A binder for this site on an LRRCT domain-containing protein had to cover a mixed surface: strands bearing leucines and small polar residues, bordered by loops with aromatic and charged side chains. The chemical problem was to bury the nonpolar parts without stranding polar groups away from water.

Target sequence: RPCLWSLSRVLYGNKISELPKGVFDGLYALQLLLLNANTITCVRADTFQDLQNLSLLSLYDNKIQSLSKGTVSSLRAIQTLHLAQNPFICDCHLRWLADYLRSNPIETSGARCASPARLANKRIGQVKSKKFRCSGGSSRDLRRHTRVCAYYPVLYG

Starting binder: NFKKLVKEALKEAEEATDLEDLDKASKKAKREVKKSDDEDAPDVAKFLKSIFRAFRVLLEKLQ

Here is the predicted structure of the unmutated complex.
């Protein structure tokens, strides 16, 4: 006898830029989560950890540049993961997503690379994994981009 | 662009109280996307289709 809000969270079209640690914890029955049309830049790896029954997650039309593999590892029931209209940087940190989309028939509604230029506008699931590269320079690599939250969730908790 | 169309379609899906209302909203959104010659129209159609399907599942569980 669940009510609609116990099975869904409809949060689209707001000015959400950050998802607080634990904001969706405990929502084990949730099946639909609409976060589209916000200004989200960072999704921590543990953000969706309790959402094992979630079948549709929409992150469509946000400002996400990367996602960690941890964001999907708990989504055991996922069928639709809307990722289109985000400025994805298709470097080595996002290679896992290309592999994931090739191995799983997940509807993303046209998720594409925004950069690097050589991959611009290509569909993430159709780009070969070897094309997802990071600069392996002889100098130290400093990771100060907005992507830090996606790889280091405890630093922003 | 499709932002206004998507917003209106989702509002109608959220407000639907039965499957007939939901189907009417879905068909309306589908027609509006078909009017566009934008390259992204097929992807937007898939986006809306998956959304309406999910709302249908939820309404069926609440009847």
């Amino acid at each position: 006898r669940p009510c609609l809000w116990s099975l869904s969270r409809v949060l689209y079209g707001n000015k959400i830029s950050e998802l607080p640690k634990g904001v969706f914890d405990g929502l084990y029955a949730l099946q639909l989560l609409l976060l589209n049309a916000n200004t989200i830049t960072c999704v921590r790896a543990d953000t969706f950890q309790d959402l094992q029954n979630l079948s549709l997650l929409s992150l469509y039309d946000n400002k996400i540049q990367s996602l960690s593999k941890g964001t999907v590892s708990s989504l055991r029931a996922i069928q639709t993961l809307h990722l289109a209209q985000n400025p994805f940087i298709c470097d080595c940190h996002l290679r896992w997503l290309a592999d994931y989309l090739r191995s799983n028939p997940i509807e993303t509604s046209g998720a594409r690379c925004a950069s690097p230029a050589r991959l611009a506008n290509k569909r993430i699931g159709q780009v070969k994994s070897k094309k997802f590269r990071c600069s392996g320079g002889s100098s130290r690599d400093l990771r100060r981009h907005t992507r830090v939250c996606a790889y280091y969730p405890v630093l922003y908790g | 662009n499709f932002k206004k169309l998507v917003k209106e379609a989702l509002k109608e899906a959220e407000e639907a109280t039965d499957l007939e209302d939901l189907d009417k909203a879905s068909k309306k959104a589908k027609r509006e996307v078909k009017k566009s010659d934008d390259e992204d129209a097929p992807d937007v159609a898939k986006f809306l289709k998956s959304i309406f399907r999910a709302f249908r599942v939820l309404l069926e569980k609440l009847q």

The binder met the target through helices 1 and 3. All structures and binding effects described here were predicted by computation, not measured. Each trial modified the incumbent, the best design up to that point.

## Trial 1

S50K/F55V altered helix 3, where S50 had hydrogen-bonded to target H82 and F55 had rested on target L32 and L34. The edited binder was predicted to bind far less strongly. No reliable pose emerged. Lysine may have crowded the histidine, or valine may have left the leucines uncovered.

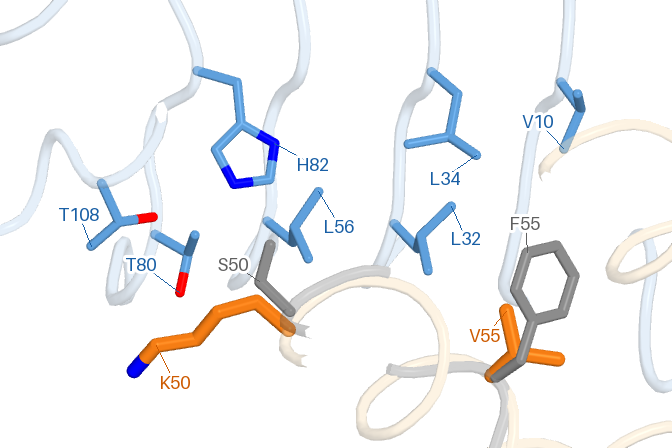
S50K/F55V near target L32, L34 and H82, with old side chains gray, new ones orange and target residues blue. Dashes in these pictures mark polar contacts in a single prediction; a bond that most other predictions lack is treated as absent in the text.

## Trial 2

E14Q/F55A replaced the same phenylalanine and a glutamate that had touched target V10 and hydrogen-bonded to target Y12. This variant bound much worse in the model. Q14 kept V10 but lost the hydrogen bond, A55 made no lasting contact, and binder A54 left target L56. Alanine was probably too short to reach the leucines.

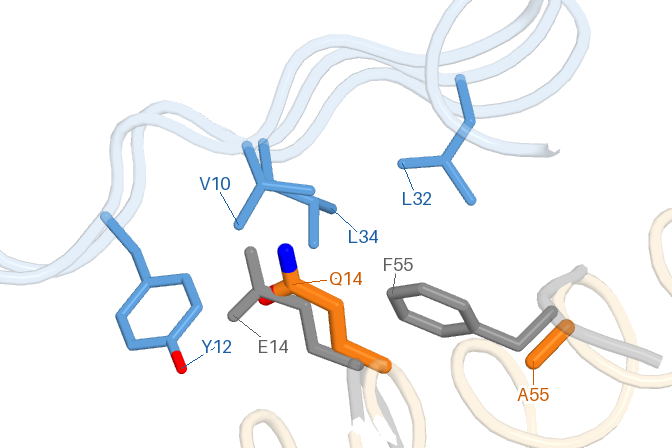
E14Q/F55A with target V10, Y12, L32 and L34.

## Trial 3

L10F/I51Y put aromatic rings in place of L10, which had lain against target Y12, and I51, which had contacted target L34, L56 and H82. With these changes, predicted binding was severely compromised. The binder could not be placed with confidence, perhaps because one or both rings were too bulky.

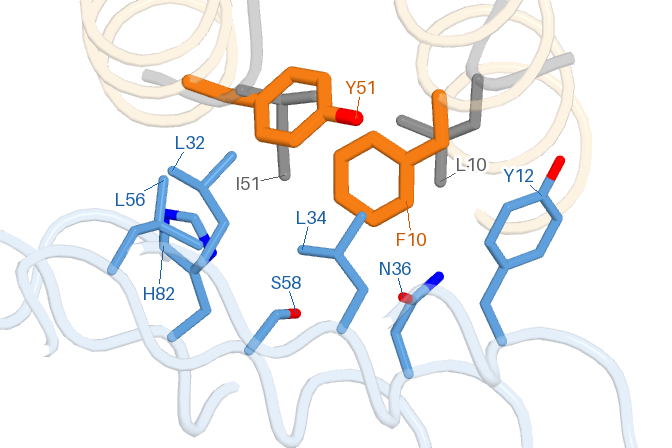
L10F/I51Y with target Y12, L34, L56 and H82.

## Trial 4

K11P/K61M changed two lysines: K11 had formed a backbone hydrogen bond with target Y12, and K61 a hydrogen bond with target Q31. The computed outcome was a decline in binding. P11 only grazed Y12, M61 lay against target L7 and Q31, and binder A54 lost target L56. Proline may have distorted helix 1, while methionine could not replace the polar bond.

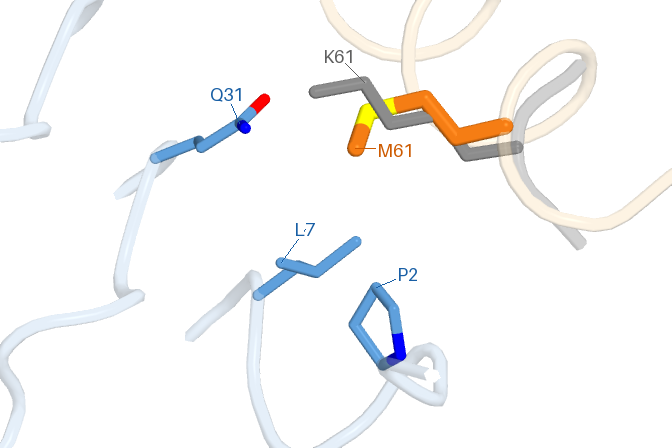
K61M with target L7 and Q31.

## Trial 5

I51S/L58F changed the isoleucine over target L34, L56 and H82 and the leucine over target L4, L7 and L32. So edited, the binder was expected to bind far more weakly. S51 scarcely reached L56 and H82. F58 retained L7 and L32, but both it and binder L62 lost target L4. Serine likely left a nonpolar gap, and the ring may have displaced the helix end.

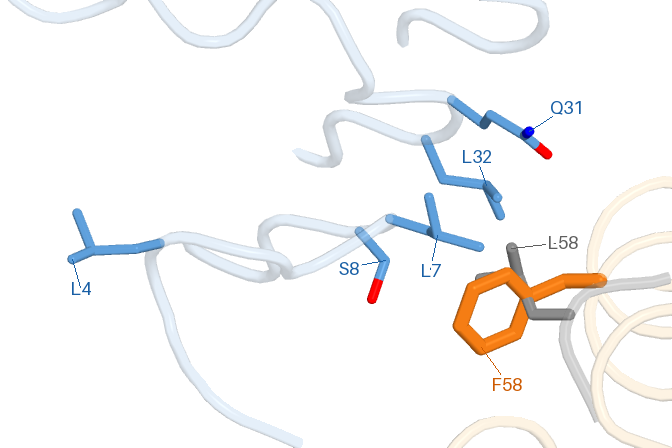
L58F with target L4, L7 and L32.

## Trial 6

In D43L/F47Y, the outgoing D43 had sat against target S109 and G110 and formed a salt bridge with target R123; F47 had contacted target Y60, H82 and S109. The modelled variant bound the target much worse. It had no dependable pose. Leucine could not pair with arginine, and the added hydroxyl may have lacked room.

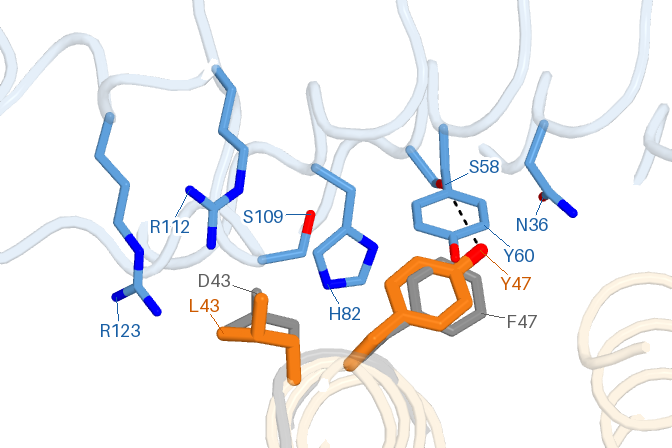
D43L/F47Y with target Y60, H82, S109 and R123.

## Trial 7

L10H/L58A replaced the leucines beside target Y12 and over target L4, L7 and L32, respectively. Binding was predicted to be badly impaired. H10 touched target Y12 and L34 and hydrogen-bonded to target N36, but A58 kept only L4. Binder E14 lost target V10 and its bond to Y12, and binder I51 lost target L56. The new polar bond apparently could not offset these losses.

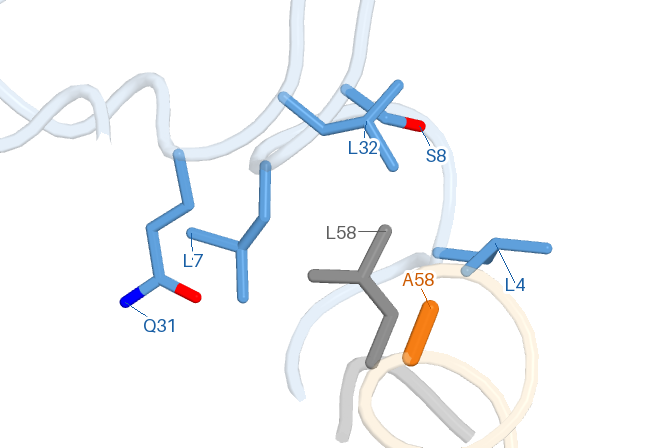
L58A with target L4, L7 and L32.

## Trial 8

F47M/S50T changed the ring against target Y60, H82 and S109 and the serine bonded to H82. The computed result was an improvement, and the variant became the incumbent. M47 kept the same partners, while T50 preserved the hydrogen bond and added target T80. Binder V6, K7 and L10 gained target Y60, A37 and N36, respectively, although I51 lost target L34 and L56, and K46 lost target E107. Methionine's flexibility, threonine's extra methyl group, or both may have refined the fit.

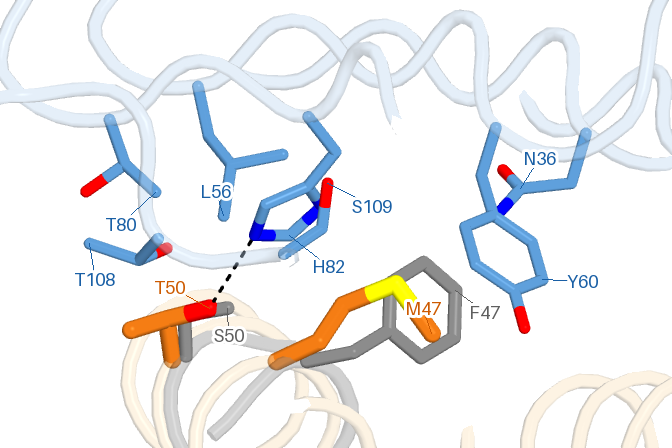
F47M/S50T with target Y60, T80, H82 and S109.

## Trial 9

D43N/V44M neutralized the partner of target R123 and lengthened a valine that had only brushed target Y60. The edited binder was predicted to bind much less strongly. Its pose shifted, with N43 merely grazing Y60 and M44 grazing target Y12 and Y60, while binder V6 and K7 moved onto Y12. Lost charge or added bulk could have dislodged this end of helix 3.

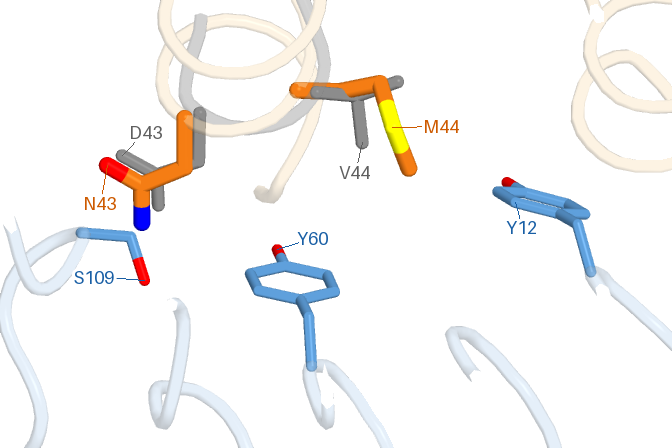
D43N/V44M with target Y12, Y60 and S109, the old binder superposed on the new pose.

## Trial 10

D43P/M47K replaced the salt-bridging aspartate and the methionine against target Y60, H82 and S109. This variant bound far worse by prediction. No credible pose was found. Proline removed the pairing with target R123, and lysine probably brought a charge into a partly buried site.

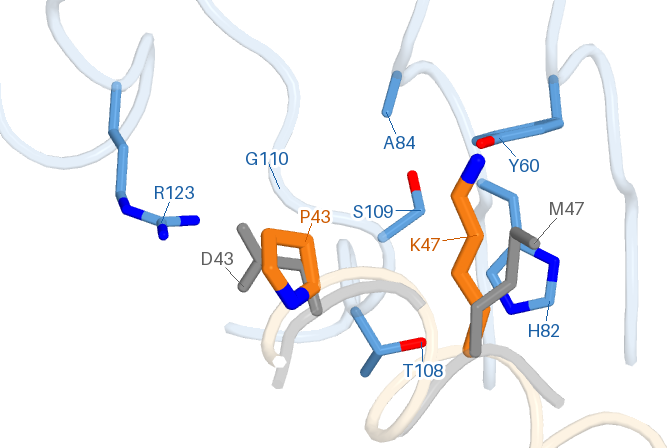
D43P/M47K, laid onto the earlier pose, with target Y60, H82, S109 and R123.

## Trial 11

D43Q/K46R changed the same aspartate and a lysine that in the incumbent touched target T108. Modelled binding was heavily compromised. In a shifted pose, Q43 hydrogen-bonded to target Y60, Q85 and the S109 backbone, while R46 had no stable partner. These neutral bonds seemed a poor exchange for the salt bridge with target R123.

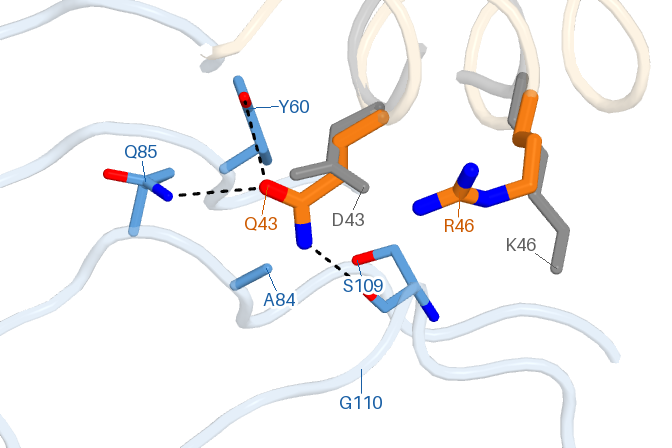
D43Q/K46R with target Y60, Q85 and S109, the old binder superposed on the new pose.

## Trial 12

D43N/F55Y again neutralized the partner of target R123 and added a hydroxyl to the ring over target V10, L32 and L34. The predicted outcome was a decline. N43 stayed on target S109 and G110 and hydrogen-bonded to R123; Y55 kept the leucines but lost V10. Asparagine could thus occupy the site, suggesting that V44M contributed to the shift in trial 9, though it probably held arginine less well than aspartate did.

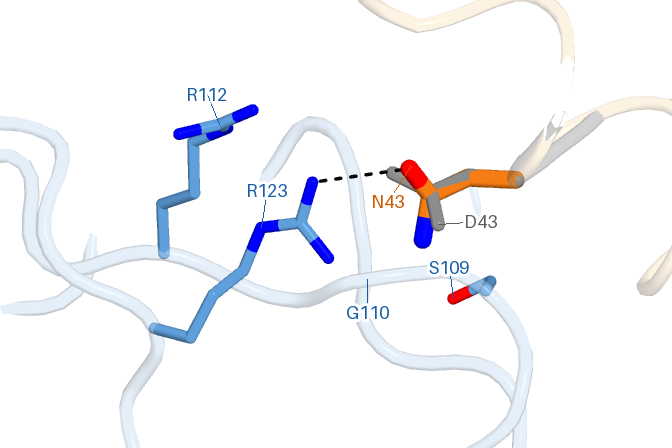
D43N with target S109, G110 and R123.

## Trial 13

L10I/M47F changed the leucine against target Y12 and N36 and restored phenylalanine over target Y60, H82 and S109. With this edit, the binder was expected to bind less strongly. I10 traded N36 for target L34, and F47 kept its partners while adding a backbone hydrogen bond with target T108. Binder K11 lost its backbone bond to Y12, though K3 and K7 formed their own, and D43 lost S109. These contacts did not clearly explain the result.

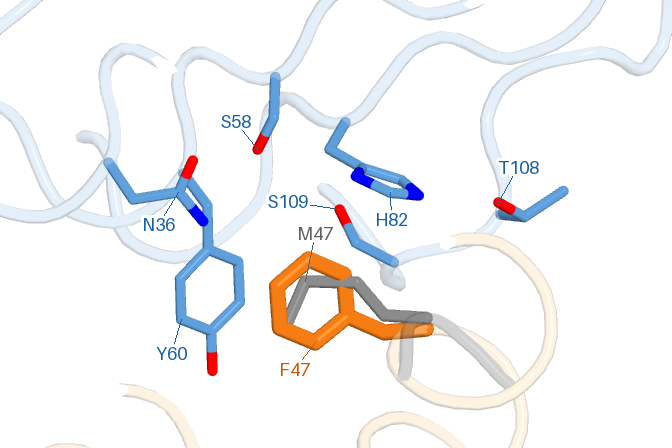
M47F with target Y60, H82, T108 and S109.

## Trial 14

K7W/L10M altered helix 1, where K7 had touched target A37 and L10 target Y12 and N36. The variant bound much worse in the calculation. W7 settled on Y12 and M10 moved to target L34, while binder K11 lost its bond to Y12 and V6 left target Y60. The bulky tryptophan may have forced the helix to reseat.

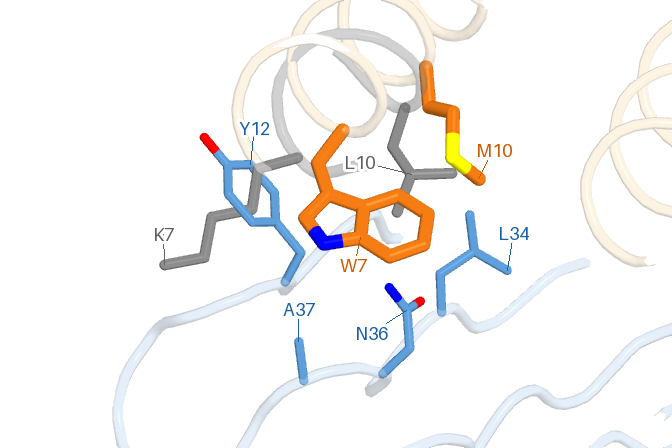
K7W/L10M with target Y12, L34, N36 and A37, the old binder superposed on the new pose.

## Trial 15

V6I/K61Q changed the valine against target Y60 and the lysine hydrogen-bonded to target Q31. Binding was predicted to be improved, and both changes entered the incumbent. I6 and Q61 kept those interactions. Binder E14, K46 and I51 gained packing against target Y12, E107 and L34, respectively, while K3, K7 and L10 lost it against target D61, A37 and N36. Isoleucine may have covered the tyrosine better, and glutamine showed that the bond to Q31 needed no charge, but neither was tested alone.

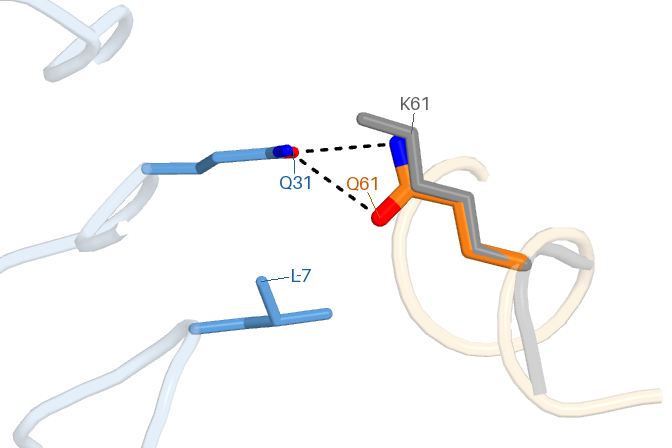
K61Q with target L7 and Q31.

## Trial 16

L10K/D40G replaced the leucine on target Y12 and an aspartate only loosely near target Q85 and R112. The computed outcome was a steep decline. The pose was left undetermined. Lysine may have suited the aromatic contact poorly, and glycine could have loosened helix 3.

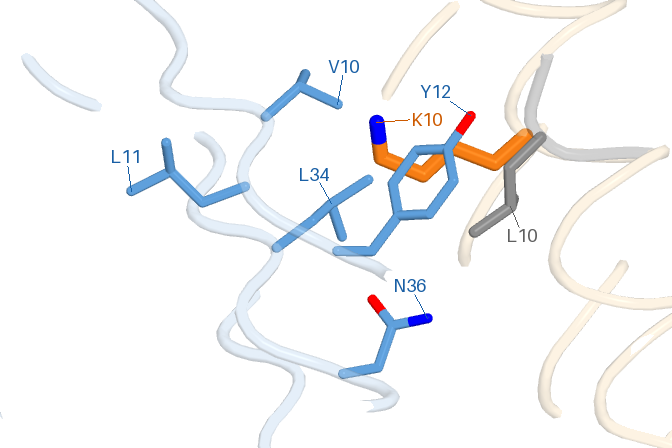
L10K, laid onto the earlier pose, with target V10, Y12, L34 and N36.

## The resulting design

The best design came from trial 15 and carried V6I/F47M/S50T/K61Q. It was predicted to bind far better than the starting binder, with a confidently modelled interface.

Final binder: NFKKLIKEALKEAEEATDLEDLDKASKKAKREVKKSDDEDAPDVAKMLKTIFRAFRVLLEQLQ

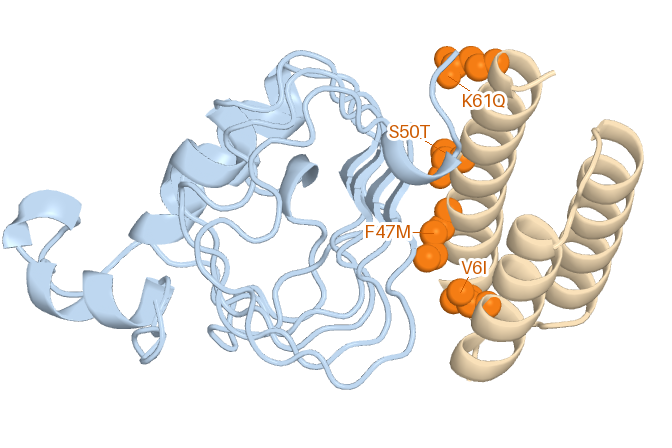
The final complex, with the target pale blue, the binder pale orange and side chains differing from the start as orange spheres.

Because changes came in pairs, preferences at single positions remained inferences. The predictions favored a nonpolar face on helix 3, with binder I51, A54, F55, L58 and L62 covering target L4, L7, L32, L34 and L56. Beside it, they favored flexible M47 against target Y60 and H82, and a small hydroxyl-bearing residue, T50, bonded to H82. On helix 1, aliphatic I6 and L10 covered target Y60 and Y12.

The favored polar anchors were an acidic D43 for target R123, a basic K3 for target D61, E14 and the K11 backbone bond for target Y12, and a neutral Q61 for target Q31. The predictions argued against shrinking binder residues 51, 55 or 58, placing rings at 7, 10, 51 or 58, putting lysine at 10, 47 or 50, introducing proline or glycine into the helices, and removing the charge at 43.